Student: The site on this PfkB family carbohydrate kinase from Mycoplasmopsis cynos mixes greasy side chains, charged groups and polar backbone. How does a minibinder make up for the water it displaces from such a surface?

The target is: MKKNFNFSINNEKELINSMKTLQNFGAKNIIVSMDKNGSYLLTESNKLYKASIIKKVDVISATAAGDTMVSIFAANYLKTNNAAESLKLASSAVAGTVNSRWLGDSLKTKKFLSYINVEEL

The starting binder is: DPDRRVRLTIERPVDPRFVALRIEALRPDGTPVPGGAIHALADSEAAARRFARRIIANLDAPVTVRDPDGVDGRPTGVRVSRERLRDWLAQ

Tutor: We can judge each variant against the parent sequence, the best design up to that point. All structures and changes in binding here are computed, not measured.

Student: Binder loop residue P13 rests against target V70. What does P13→S do?

Tutor: Predicted affinity holds steady, so the parent sequence stays. Serine finds no lasting partner, and binder R17 leaves target L78, suggesting that neither original contact contributes much.

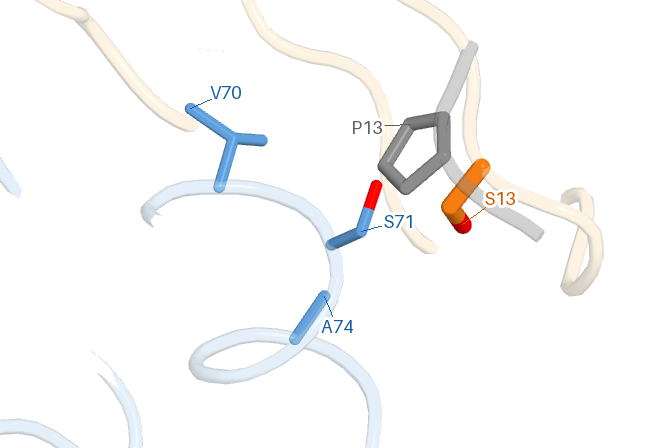
P13→S beside target V70, S71 and A74, with the old side chain gray, the new one orange and target residues blue. Throughout, dashed lines are the polar contacts of just the one model drawn; a bond that most other predictions lack is treated as absent in the text.

Student: Binder L41, in strand 3, forms backbone hydrogen bonds with target K28 and N29 and touches N29, I31 and F73. What about L41→W?

Tutor: There is no real change in predicted affinity, and leucine stays. Tryptophan keeps those contacts and adds target V70, but contacts with target L78 and K2 disappear elsewhere, perhaps cancelling any benefit.

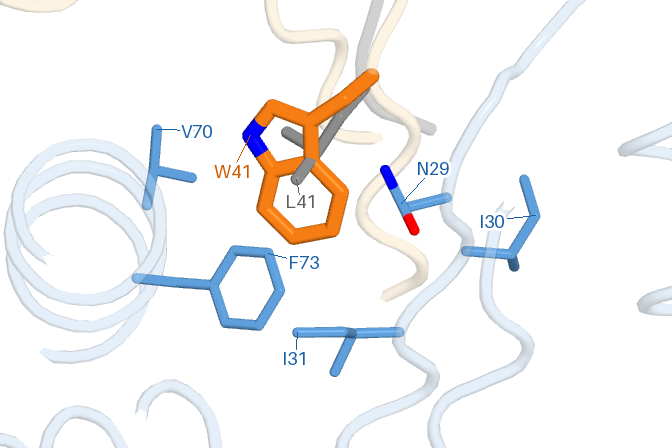
L41→W with target N29, I31, V70 and F73.

Student: And A25→M, in strand 2, where the binder's alanine meets target F7?

Tutor: Predicted affinity stays level, so it is not adopted. Methionine still reaches only F7, so its extra length apparently buys little.

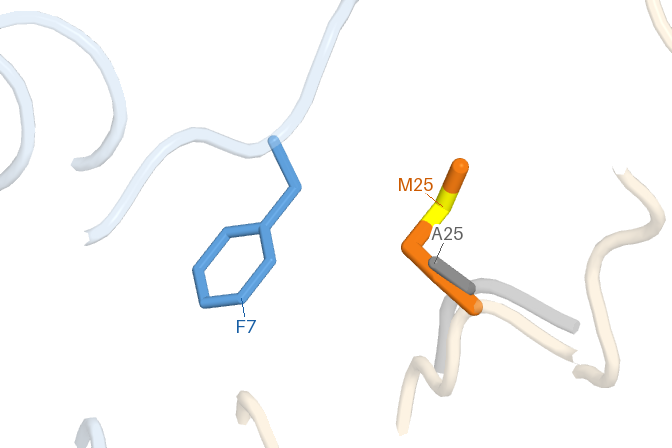
A25→M beside target F7.

Student: Binder loop residue G36 just grazes target F7, S33, M34 and D35. What happens with G36→V?

Tutor: Predicted affinity rises sharply, and this variant becomes the parent sequence. Valine settles against target I9. It probably buries greasy surface that glycine cannot, and its branched side chain may also steady the loop leading into strand 3.

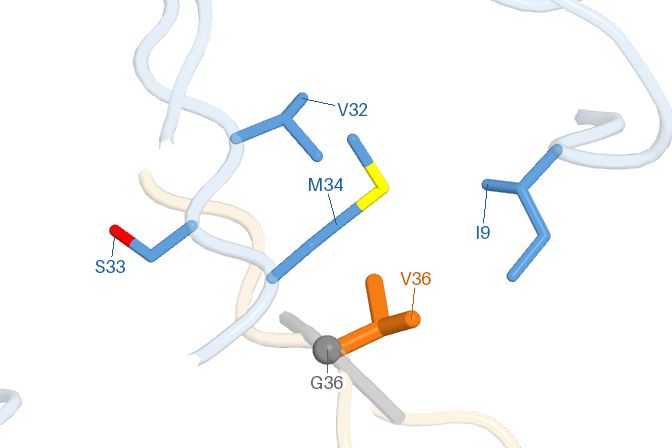
G36→V with target I9, V32, S33 and M34.

Student: What about P16→A, at a binder loop position with no lasting target contact?

Tutor: It leaves predicted affinity about where it was, and proline stays. Alanine makes no lasting contact either, and the loop seems to manage without proline's rigidity.

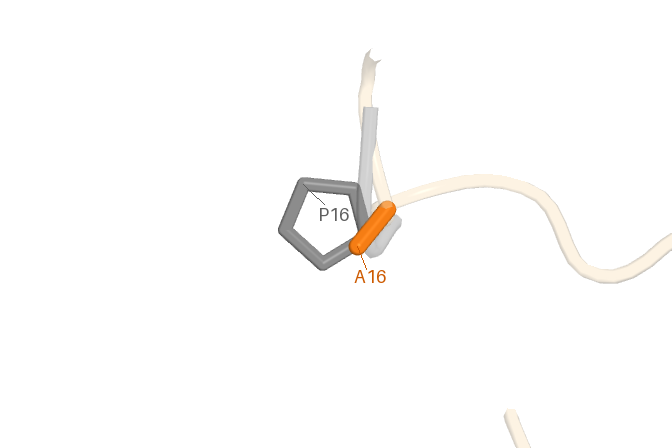
P16→A, with no target residue near enough to draw.

Student: Binder N58, in helix 1, lies against target F25. How does N58→F fare?

Tutor: Predicted affinity falls, so asparagine remains. Phenylalanine touches target K2, K3 and F5 as well as F25, so the contacts alone don't explain the loss. A bulky ring may suit this partly polar spot less well than a small amide.

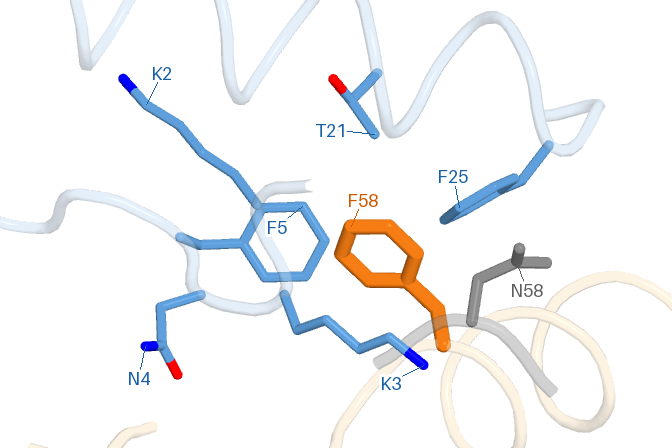
N58→F with target K2, K3, F5 and F25.

Student: In strand 3, binder I38 nestles against target F7 and V32. What follows from I38→N?

Tutor: A large fall in predicted affinity, and the variant is dropped. The binder can no longer be placed reliably, so its new contacts are unknown. Most likely, a polar amide pays to shed water here and gets no hydrogen bonds back from these greasy side chains.

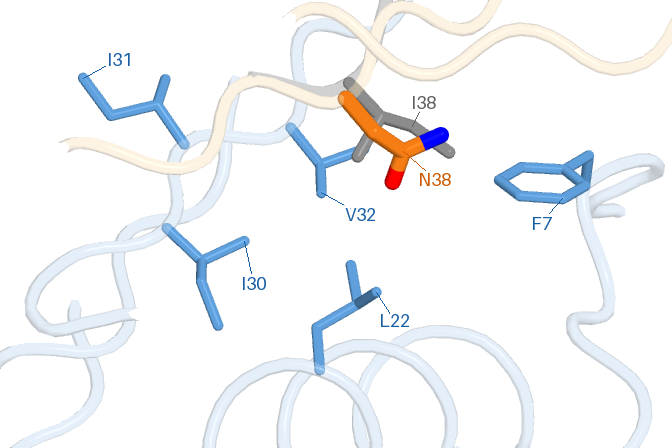
I38→N with target F7, L22 and V32.

Student: Binder loop residue G35 skims target S33, M34 and D35. What does G35→S do?

Tutor: Predicted affinity falls steeply, so glycine stays. Serine skims the same residues, while binder I23 loses target L22. That hardly explains so large an effect, but the loop may need a backbone shape that glycine adopts most easily.

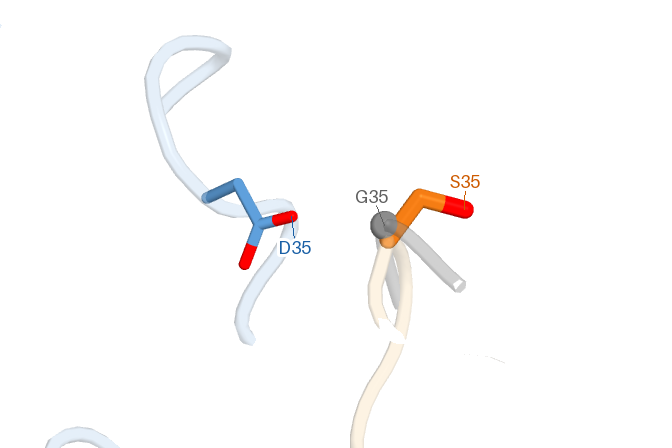
G35→S beside target D35.

Student: And P68→V, in binder strand 4, where proline has no steady partner on the target?

Tutor: Predicted affinity rises, and the substitution joins the parent sequence. Valine has no partner either, but binder P13 now meets target S71 and binder V14 meets target A74 and A75, while binder D15 leaves target L78. The effect looks indirect: valine suits strands and may adjust how the fold presents that loop.

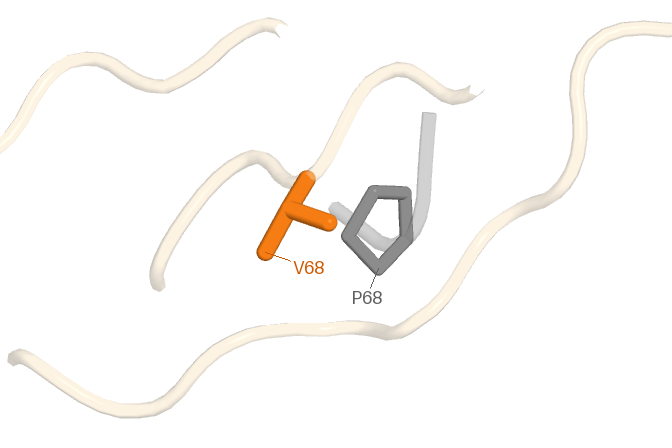
P68→V, with no target residue close enough to show.

Student: Binder A42, in strand 3, only brushes target K28. What about A42→V?

Tutor: This raises predicted affinity and is carried forward. Valine lightly touches target G26, A27 and K28, while binder V36 picks up target I9 and binder F51 picks up target G26. With such faint direct contact, a firmer strand is a plausible reason.

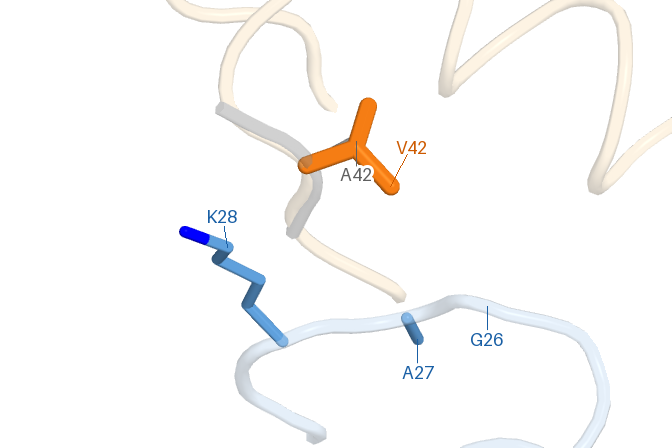
A42→V with target G26, A27 and K28.

Student: Binder L41 now touches target N29 and F73, with its backbone bonds intact. How does L41→Y compare?

Tutor: Predicted affinity falls, and leucine is retained. Tyrosine keeps those contacts and adds target I31 and V70. Bulk alone is a poor explanation, since tryptophan is tolerated in the earlier parent sequence. Burying the hydroxyl may be costly, or the intervening substitutions may alter the fit.

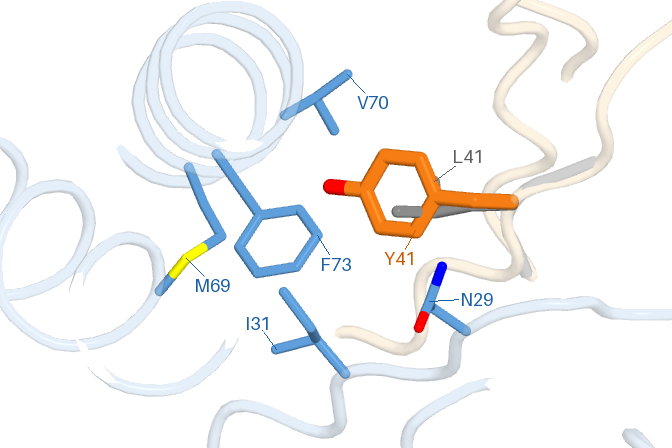
L41→Y with target N29, I31, V70 and F73.

Student: Binder loop residue F18 leans on target helix residues A74 and L78. What does F18→L change?

Tutor: Little in predicted affinity, so phenylalanine stays. Leucine covers the same pair, suggesting that a nonaromatic greasy side chain serves about equally well.

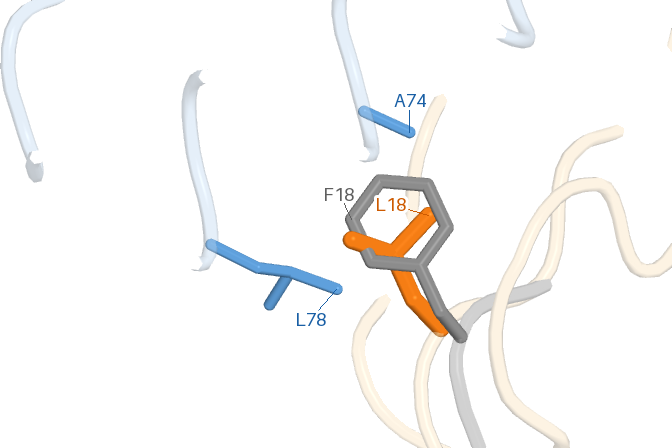
F18→L with target A74 and L78.

Student: In strand 1, binder E11 sits near target D67, and both are negative. What happens with E11→R?

Tutor: Predicted affinity is essentially unmoved, and glutamate remains. Arginine lies against D67 and hydrogen bonds to target S71, while binder D60 loses a backbone bond to target F5. These changes may offset each other, or water may already soften the repulsion.

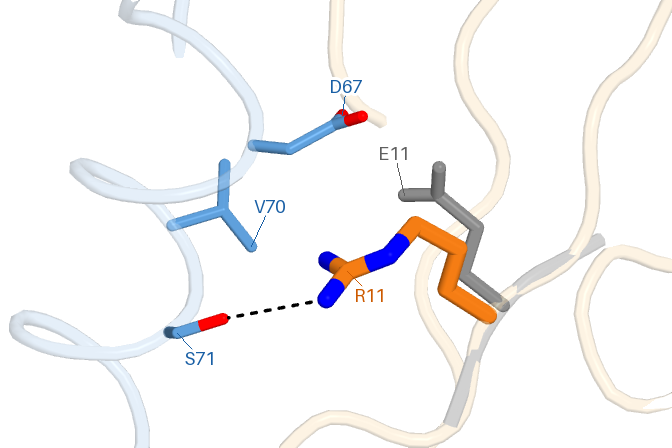
E11→R with target D67, V70 and S71.

Student: And R74→V, at a binder loop position with no persistent target contact?

Tutor: The parent sequence stands, as predicted affinity is much the same. Valine also makes no steady contact. Binder V36 loses target I9 without evident cost, so that contact may not be the whole reason G36→V helps.

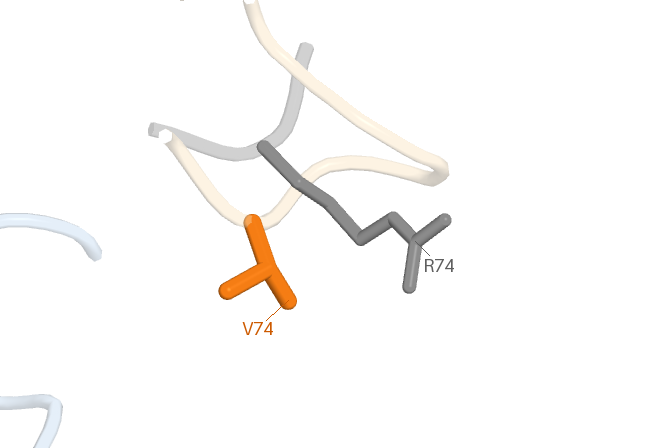
R74→V, with no target residue within drawing distance.

Student: Binder H39, in strand 3, pairs its backbone with target I31 and rests on target G66 and V70. What about H39→G?

Tutor: Predicted affinity falls a long way, so histidine stays. The backbone bond survives, but the side-chain contacts vanish and the binder shifts on the target. Glycine probably both leaves a gap and loosens the strand.

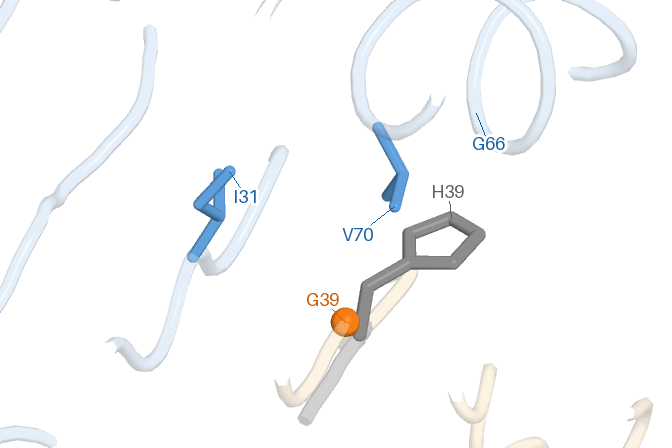
H39→G with target I31, G66 and V70.

Student: Binder loop residue R4 hydrogen bonds to target N6. How does R4→I fare?

Tutor: It makes no clear difference to predicted affinity and is not kept. Isoleucine has no steady contact, and the bond between binder D60 and target F5 also goes. Water may readily replace both hydrogen bonds.

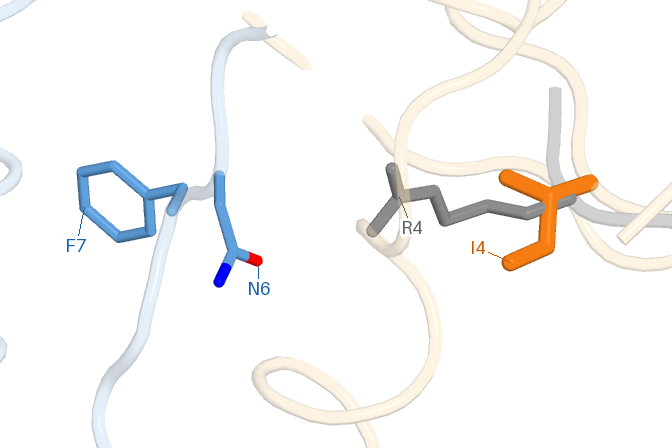
R4→I with target N6 and F7.

Student: In strand 3, binder A37 shares a backbone hydrogen bond with target S33. What does A37→P do?

Tutor: Predicted affinity falls heavily, and alanine stays. Proline only grazes target I31, V32 and S33, and the bond is gone. Lacking an amide hydrogen and fitting strands poorly, proline probably disrupts the pairing.

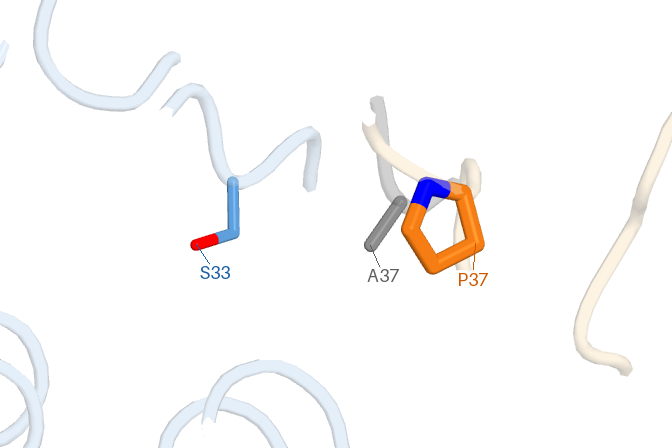
A37→P beside target S33.

Student: Binder A57, in helix 1, has no stable target contact in this parent sequence. What about A57→R?

Tutor: Predicted affinity is about equal, so alanine remains. Arginine finds no partner either and presumably stays in water.

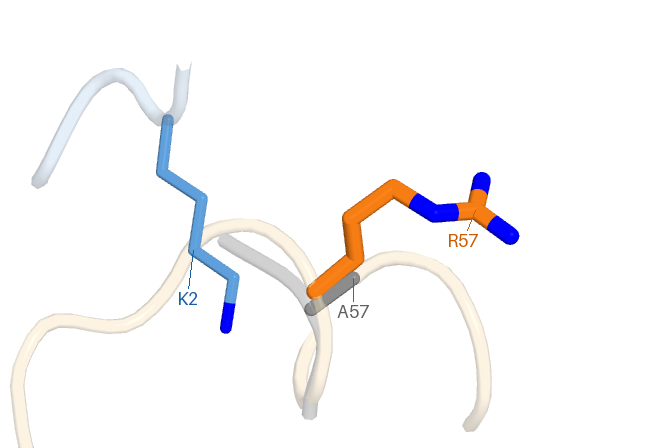
A57→R near target K2.

Student: Which design comes out best overall?

Tutor: The one carrying G36→V + P68→V + A42→V, whose predicted affinity is far above the start and whose interface is modelled with confidence.

Its sequence is: DPDRRVRLTIERPVDPRFVALRIEALRPDGTPVPGVAIHALVDSEAAARRFARRIIANLDAPVTVRDVDGVDGRPTGVRVSRERLRDWLAQ

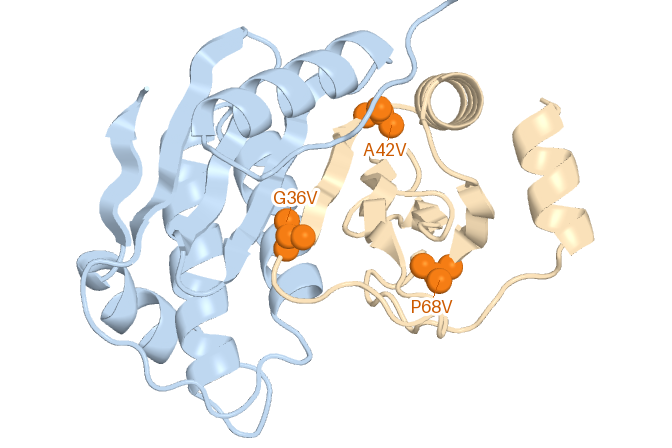
The whole final complex, with the target pale blue, the binder pale orange and side chains that differ from the start as orange spheres.

Student: So what does this target want from a binder?

Tutor: The predictions favor a strand that pairs with the target's backbone, joining binder A37 to target S33, binder H39 to target I31, and binder L41 to target K28 and N29. Along it, they favor a greasy side chain at binder position 38 against target F7 and V32, histidine at 39 over target G66 and V70, and leucine at 41. Around that strand they favor glycine at binder position 35 and valines at 36 and 42, with another valine at 68, away from the interface.

Greasy contacts flank the strand in the model: binder F51 and I55 cover target F25, while binder V14 and F18 cover target A74 and L78, with leucine also acceptable at 18. The binder substitutions to avoid are serine at 35, proline at 37, asparagine at 38 and glycine at 39, and less severely tyrosine at 41 and phenylalanine at 58. Changing charges at the edges does little for predicted affinity, and extra contacts alone do not reliably raise it. The predictions chiefly favor preserving the paired strand and the side chains that seat it.